# A nanobody against a PemK/MazF family toxin

Our target was a type II toxin-antitoxin system PemK/MazF family toxin from Planctomycetota.

Target sequence: MPSTTTCKTGDVVLVRFPFTDLTTHKRRPVLVVSPNEFSARHGDIVIVPLTSRAQGREFQLDKWREAGLINPTWLKALIATVAESLVEKRLGSLHPKDEGKVASVLGTLIEAKFIG

Starting nanobody: QVQLQESGGGLVQAGGSLRLSCAVSGITFSNANMYWYRQAPGKQRELVAIIFINGSTDYADSAKGRFTISRDNTKNTVYLQMDNLKPEDTAVYYCNAFYDDRDYWGQGTQVTVSS

Here is the predicted structure of the unmutated complex.
Amino acid sequence: MPSTTTCKTGDVVLVRFPFTDLTTHKRRPVLVVSPNEFSARHGDIVIVPLTSRAQGREFQLDKWREAGLINPTWLKALIATVAESLVEKRLGSLHPKDEGKVASVLGTLIEAKFIG
Amino acid sequence: QVQLQESGGGLVQAGGSLRLSCAVSGITFSNANMYWYRQAPGKQRELVAIIFINGSTDYADSAKGRFTISRDNTKNTVYLQMDNLKPEDTAVYYCNAFYDDRDYWGQGTQVTVSS
């Protein structure tokens, strides 16, 4: 049963995200990377998807269990904006030790000259 | 088979307290995030409290300072201590487990707070 959930920067949340298959019931863990003021103003969040399918080592969270995940977990090199209403559940929060990895992944997606 | 059984609901005067319990069977409880939701008549179901697998907690603004979620992994039970109850807390309270990429729900327990 879906419900409305408020989330914050650094939260690990479960979203209905039809990004990778044809079923609309598929739910995926994602990391919220947008500032809280962004979601308050827009009703949207910016996310980086998480996966239990192995990626490169530089994408692997070191503290995935502490972030609320039960399997080894990688960041996907992907960024998206989704409506906050698509969030079904909060699973945890990114551990501070992994913040550098997130910053590195985001840096591979966005040219430095477009960041103020 | 997975079962979630809530108990502890009832009628209470404003300012009073109740402790809800939810006994869980059929999953590895220590690997489940546990949630309390509530639904008042004519309203959407809303999150009240979370206790994560690592033991940390979070609360809806309406619950902060008044409600306390806790878990006992040896008894496979999650609790919601509700203090300083208000008439607007009147709702059916649902226990929810997230485990192995699936949601499991209890049947709900009615909490009614009279003024």

All structures and effects described here came from computation, and none was measured in an experiment.

## The CDR1 tyrosine and its surroundings

The first variant was Y35S, with residues numbered sequentially along each chain. The binder's Y35, in CDR1, lay against the target's K89 and hydrogen bonded to the backbone of its R90. Predicted affinity fell. The variant could not be placed reliably on the target, but serine was probably too short to reach that backbone or cover the lysine's hydrocarbon stem.

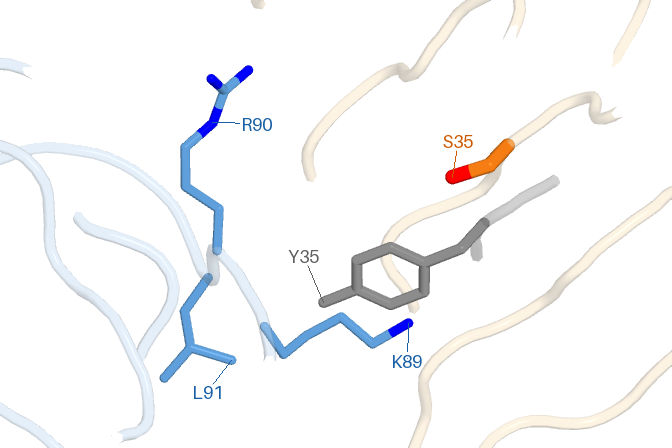
Y35S beside target K89, R90 and L91, with the old side chain gray, the new one orange and target residues blue. Only one of the repeated predictions is pictured each time, with dashes for its possible hydrogen bonds; the text counts only contacts that most of the models share.

Next came I50L in CDR2, where the isoleucine only grazed the target's R90. The change was predicted to be neutral and was not kept. Leucine brushed the same arginine, and the binder's D58 picked up a salt bridge to target K8, with no apparent benefit. Two hydrophobic side chains of equal size seemed interchangeable at so light a contact.

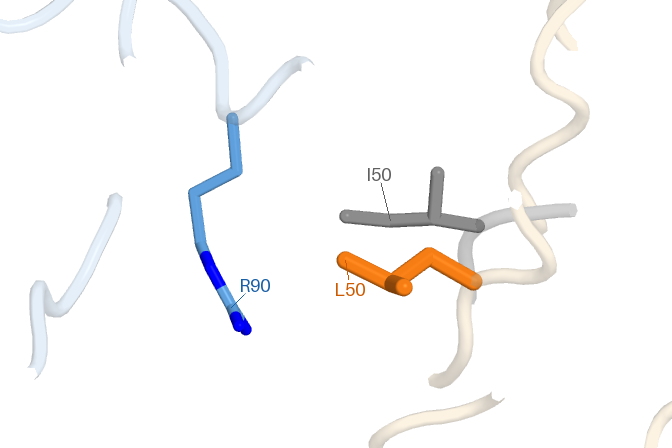
I50L beside target R90.

Y35W+D101K changed both the tyrosine facing target K89 and R90 and a CDR3 aspartate whose backbone hydrogen bonded to target R27. The calculation strongly disfavored the pair, and no dependable complex emerged. Tryptophan may have been too bulky, or lysine may have been repelled by the arginine; the two effects could not be separated.

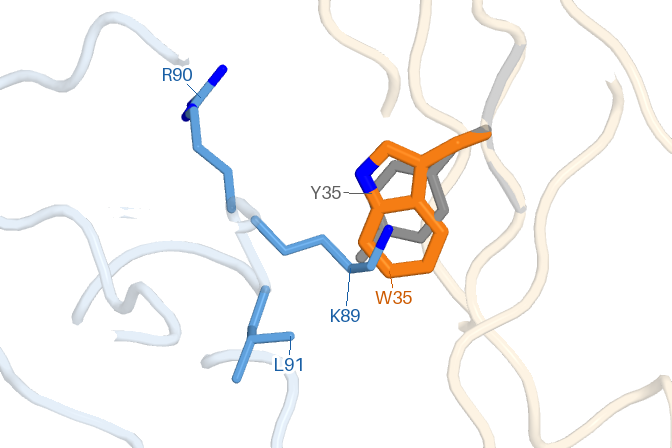
Y35W laid onto the earlier design's pose, with target K89, R90 and L91.

D101F put an aromatic ring on the residue that made the backbone hydrogen bond to target R27. Predicted affinity stayed about level, so the starting nanobody remained the best design so far. Phenylalanine settled against target P29, but the bond to R27 was gone. A new hydrophobic contact may simply have offset a lost polar one.

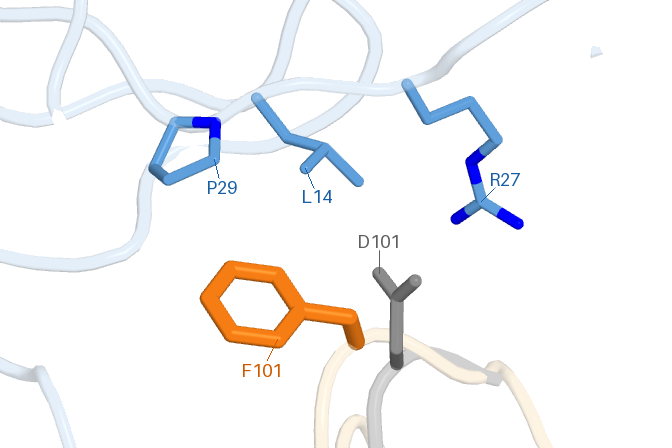
D101F among target L14, R27 and P29.

Y35L put an aliphatic side chain in place of the ring that rested on target K89 and bonded to the R90 backbone. The predicted loss was large, and the binding geometry was left uncertain. Leucine offered neither a flat face nor a hydroxyl, which suggested that hydrophobicity alone was not enough here.

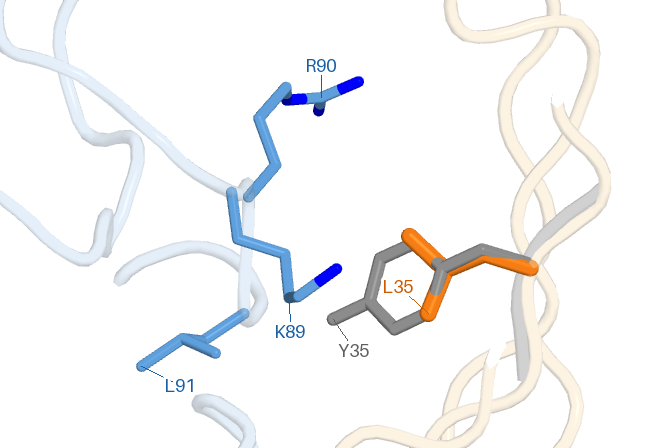
Y35L overlaid on the earlier design's pose, near target K89, R90 and L91.

In CDR3, the binder's N96 hydrogen bonded to target K89, and N96F exchanged its amide for a phenyl ring. Predicted binding was much weaker. There was no trustworthy structure to inspect, but a large, rigid ring may have crowded a lysine already surrounded by the binder's Y35, F98 and D103.

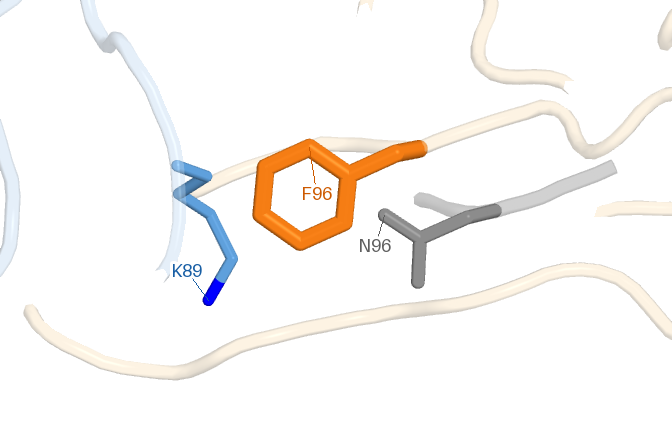
N96F next to target K89.

## The CDR2 ring and the charged contacts

The binder's F52 sat against L91 and G92 on a target strand, and F52W enlarged its ring system. This was predicted to be highly deleterious, with no credible placement of the nanobody. Because glycine lets a ring come very close to the backbone, there may have been little room for the wider indole.

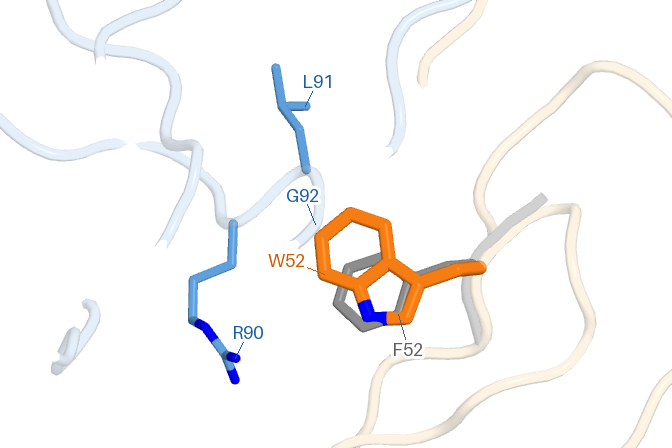
F52W laid onto the earlier design's pose, with target R90, L91 and G92.

F52E brought a negative charge to the same contact with target L91 and G92. Predicted affinity fell steeply. The new contacts could not be established, although a carboxylate would probably have paid heavily to shed its water against a leucine and a glycine.

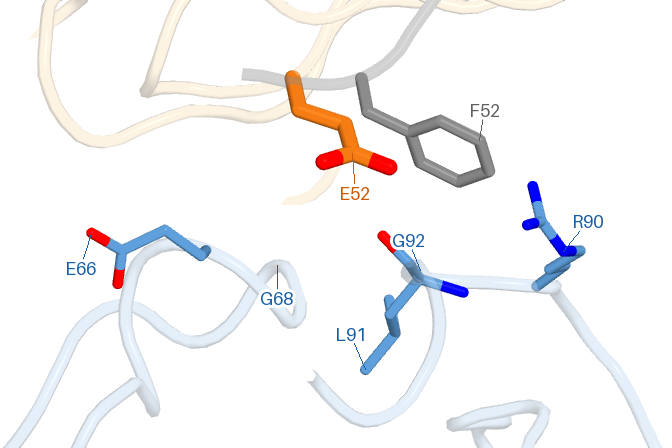
F52E among target E66, G68, R90, L91 and G92.

D103K reversed the charge of a CDR3 aspartate that formed salt bridges with both R27 and K89 of the target. The result was a large predicted loss, and the model settled on no reliable arrangement. The likely reason was electrostatic: two attractions would have become repulsions.

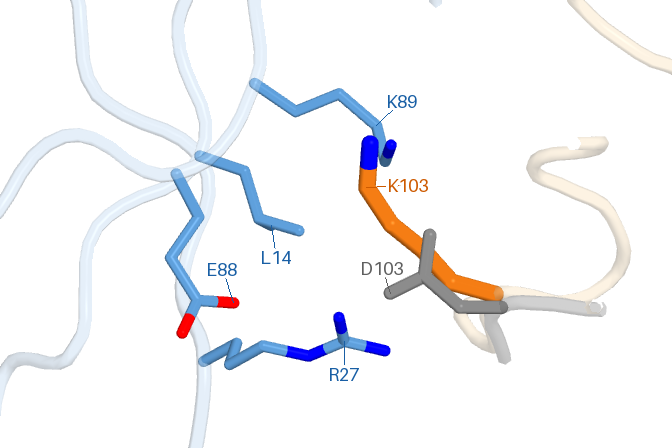
D103K overlaid on the earlier design's pose, with target L14, R27, E88 and K89.

With Y35I, a beta-branched residue replaced the tyrosine that contacted target K89 and the R90 backbone. The calculation heavily disfavored it and gave no firm picture of the complex. Serine, leucine and isoleucine had now each lowered predicted affinity, so the site seemed to need tyrosine's combination of a ring and a far-reaching hydroxyl. The contacts did not explain why serine cost least.

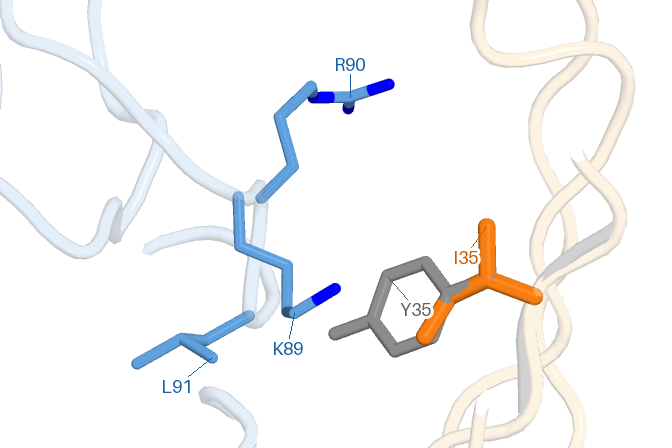
Y35I laid onto the earlier design's pose, beside target K89, R90 and L91.

D58V+D101F removed two binder aspartates: D58, which leaned on target R90 and formed a salt bridge with it, and D101, with its backbone bond to target R27. Predicted binding was weaker, and the nanobody's position was uncertain. Since D101F alone had been neutral, the likelier cause was D58V, which left no charge to pair with R90.

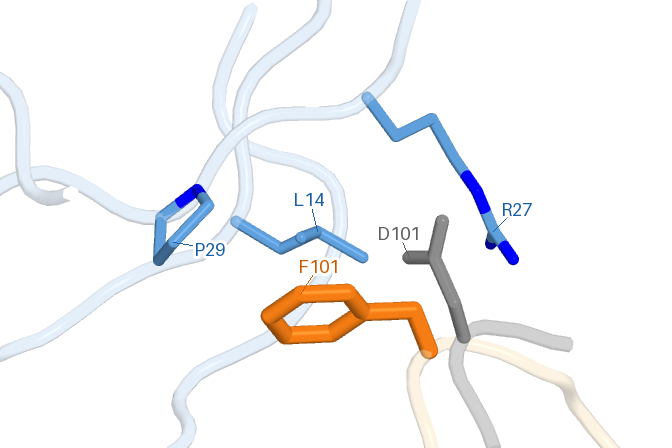
The D101F change of D58V+D101F, with target L14, R27 and P29.

F52S shrank the ring covering target L91 and G92 to a small polar group. Predicted affinity fell, though less than with tryptophan or glutamate. No dependable contacts could be read, but serine presumably left the patch uncovered without adding bulk or charge. The starting nanobody was still the best design so far.

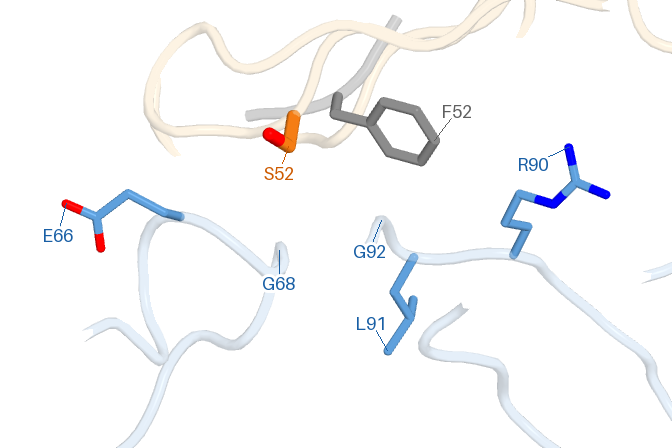
F52S near target E66, G68, R90, L91 and G92.

## Around the target's K89 to G92 strand

N96L+F98Y altered two CDR3 positions. N96 had hydrogen bonded to target K89, while F98 had nestled against target L14, K89 and L91. The pair was predicted to be beneficial and became the best design so far.

The binder's Y98 kept all three packing partners, L96 only skimmed the lysine, and framework Y37 also lost its hydrogen bond to it. Those contacts did not explain the gain. Leucine may have fitted where phenylalanine could not, and tyrosine may have suited a partly polar site, but neither change could be credited alone.

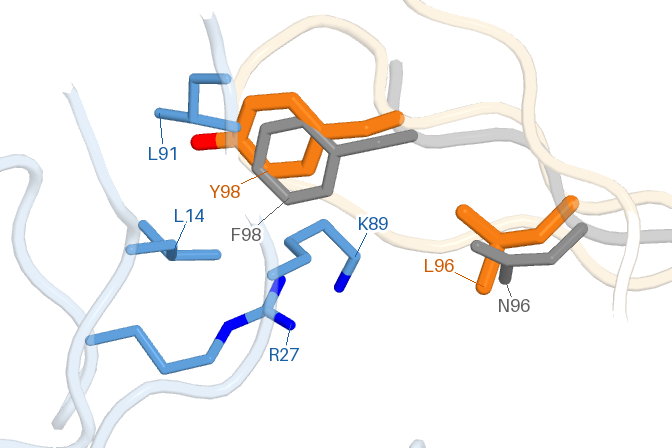
N96L+F98Y with target L14, R27, K89 and L91.

On that new background came F52L+D100Y. The binder's F52 now touched target R90 as well as L91 and G92, whereas its D100 had no consistent partner. Predicted affinity dropped sharply, and no convincing complex was found. Losing the flat ring would have fitted the earlier results at position 52, though the new tyrosine could also have contributed.

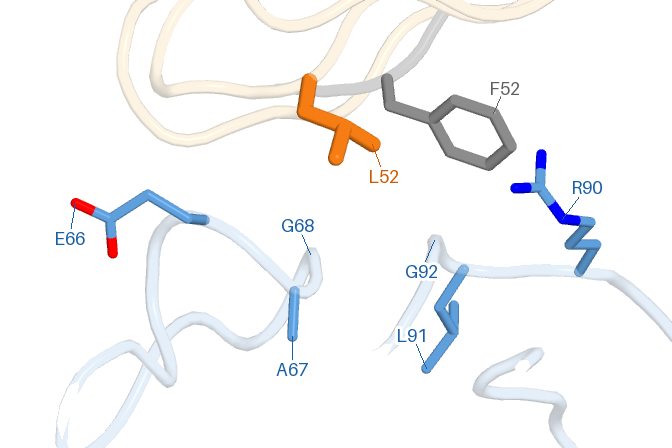
F52L with nearby target residues, including R90, L91 and G92.

M34V changed a CDR1 residue that made no lasting contact with the target. The calculation favored it, and it was carried forward with N96L+F98Y. Valine made no lasting contact either, so the interface offered no direct explanation. This position usually points into the nanobody core, and valine may have steadied its neighbors N33 and Y35, both hydrogen bond partners of the target's backbone.

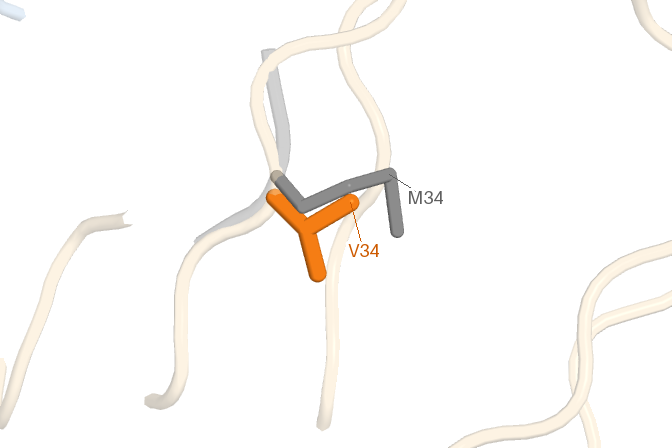
M34V in the binder, with no target residue close enough to be drawn.

## The target's R65 to N71 stretch and R27

I53W+D101Y introduced two aromatic residues. The binder's I53 had rested on target G68, and its D101 by now made a salt bridge to target R27 as well as the backbone bond. Predicted binding was far weaker than for the best design so far.

W53 lay against target R65, while Y101 kept the backbone bond, gave up the salt bridge and hydrogen bonded to target N71. Elsewhere, two hydrogen bonds disappeared: binder N31 to target R65, and binder N54 to the backbone of target E66. The bulky tryptophan may have displaced these nearby contacts, but it was never tested alone.

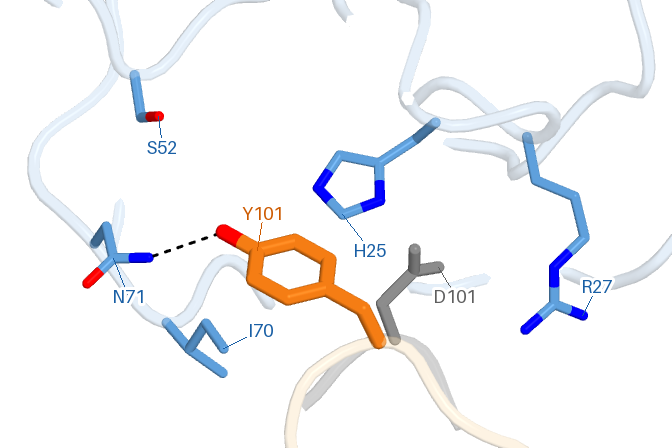
D101Y with target H25, R27, S52, I70 and N71.

N54D changed the CDR2 asparagine that hydrogen bonded to the backbone of target E66. Despite the similar shape, it was predicted to be severely deleterious, and the binding mode was unresolved. Aspartate could not have donated a hydrogen bond to a backbone carbonyl, and its charge may also have been repelled by the glutamate.

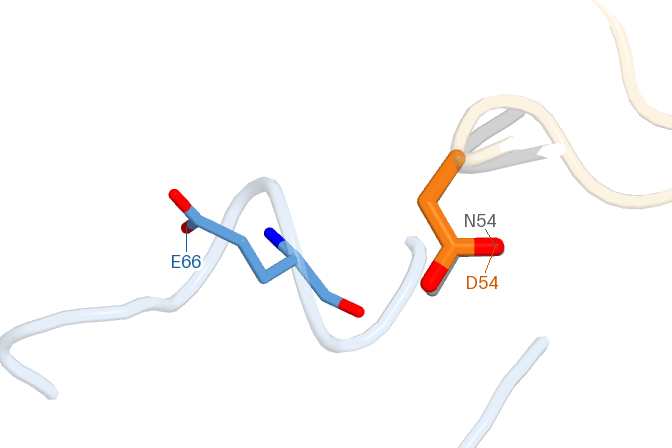
N54D overlaid on the earlier design's pose, beside target E66.

D101L replaced the aspartate that held target R27 through both a backbone hydrogen bond and a salt bridge. Predicted affinity rose, and the change was kept. Leucine lost the salt bridge but retained the backbone bond and reached target P29, while the binder's D100 came to rest on target I70. Phenylalanine, on an earlier background, had reached P29 without that bond, so leucine's advantage may have been having both.

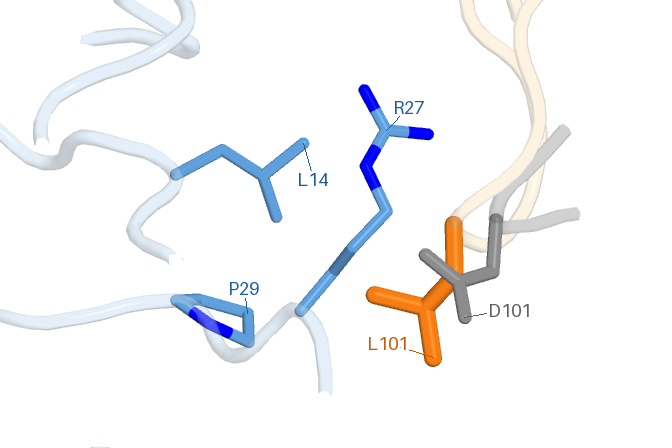
D101L among target L14, R27 and P29.

## The whole interface

The best design overall was M34V+N96L+F98Y+D101L. Its predicted binding was far stronger than that of the starting nanobody, and its interface was modelled with confidence.

Final sequence: QVQLQESGGGLVQAGGSLRLSCAVSGITFSNANVYWYRQAPGKQRELVAIIFINGSTDYADSAKGRFTISRDNTKNTVYLQMDNLKPEDTAVYYCLAYYDLRDYWGQGTQVTVSS

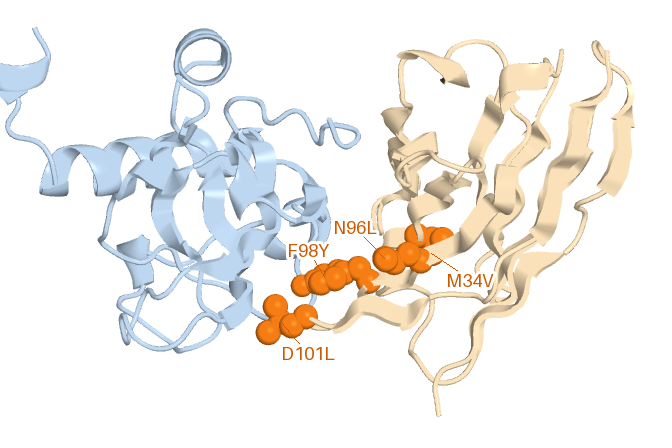
The final complex, with the target pale blue, the binder pale orange and the side chains that differ from the start as orange spheres.

So what did this target want from a binder? The predictions favored a close fit along its K89 to G92 strand, with the binder's N33 and Y35 bonding to the backbone and the rings of Y35, F52 and Y98 covering the surface. They also favored acidic partners for its basic residues, with binder D103 facing target R27 and K89 and, less certainly, binder D58 facing target R90. At binder position 54, they preferred a neutral amide toward the target's E66 backbone.

The predicted gains involved medium-sized aliphatic residues in the binder: leucine at 101 beside target P29, valine at 34 away from direct contact, and leucine at 96 together with tyrosine at 98. The calculation argued against replacing Y35 or F52, and against phenylalanine at 96, a positive charge at 103, a negative charge at 54, or large aromatics at 53 and 101 together.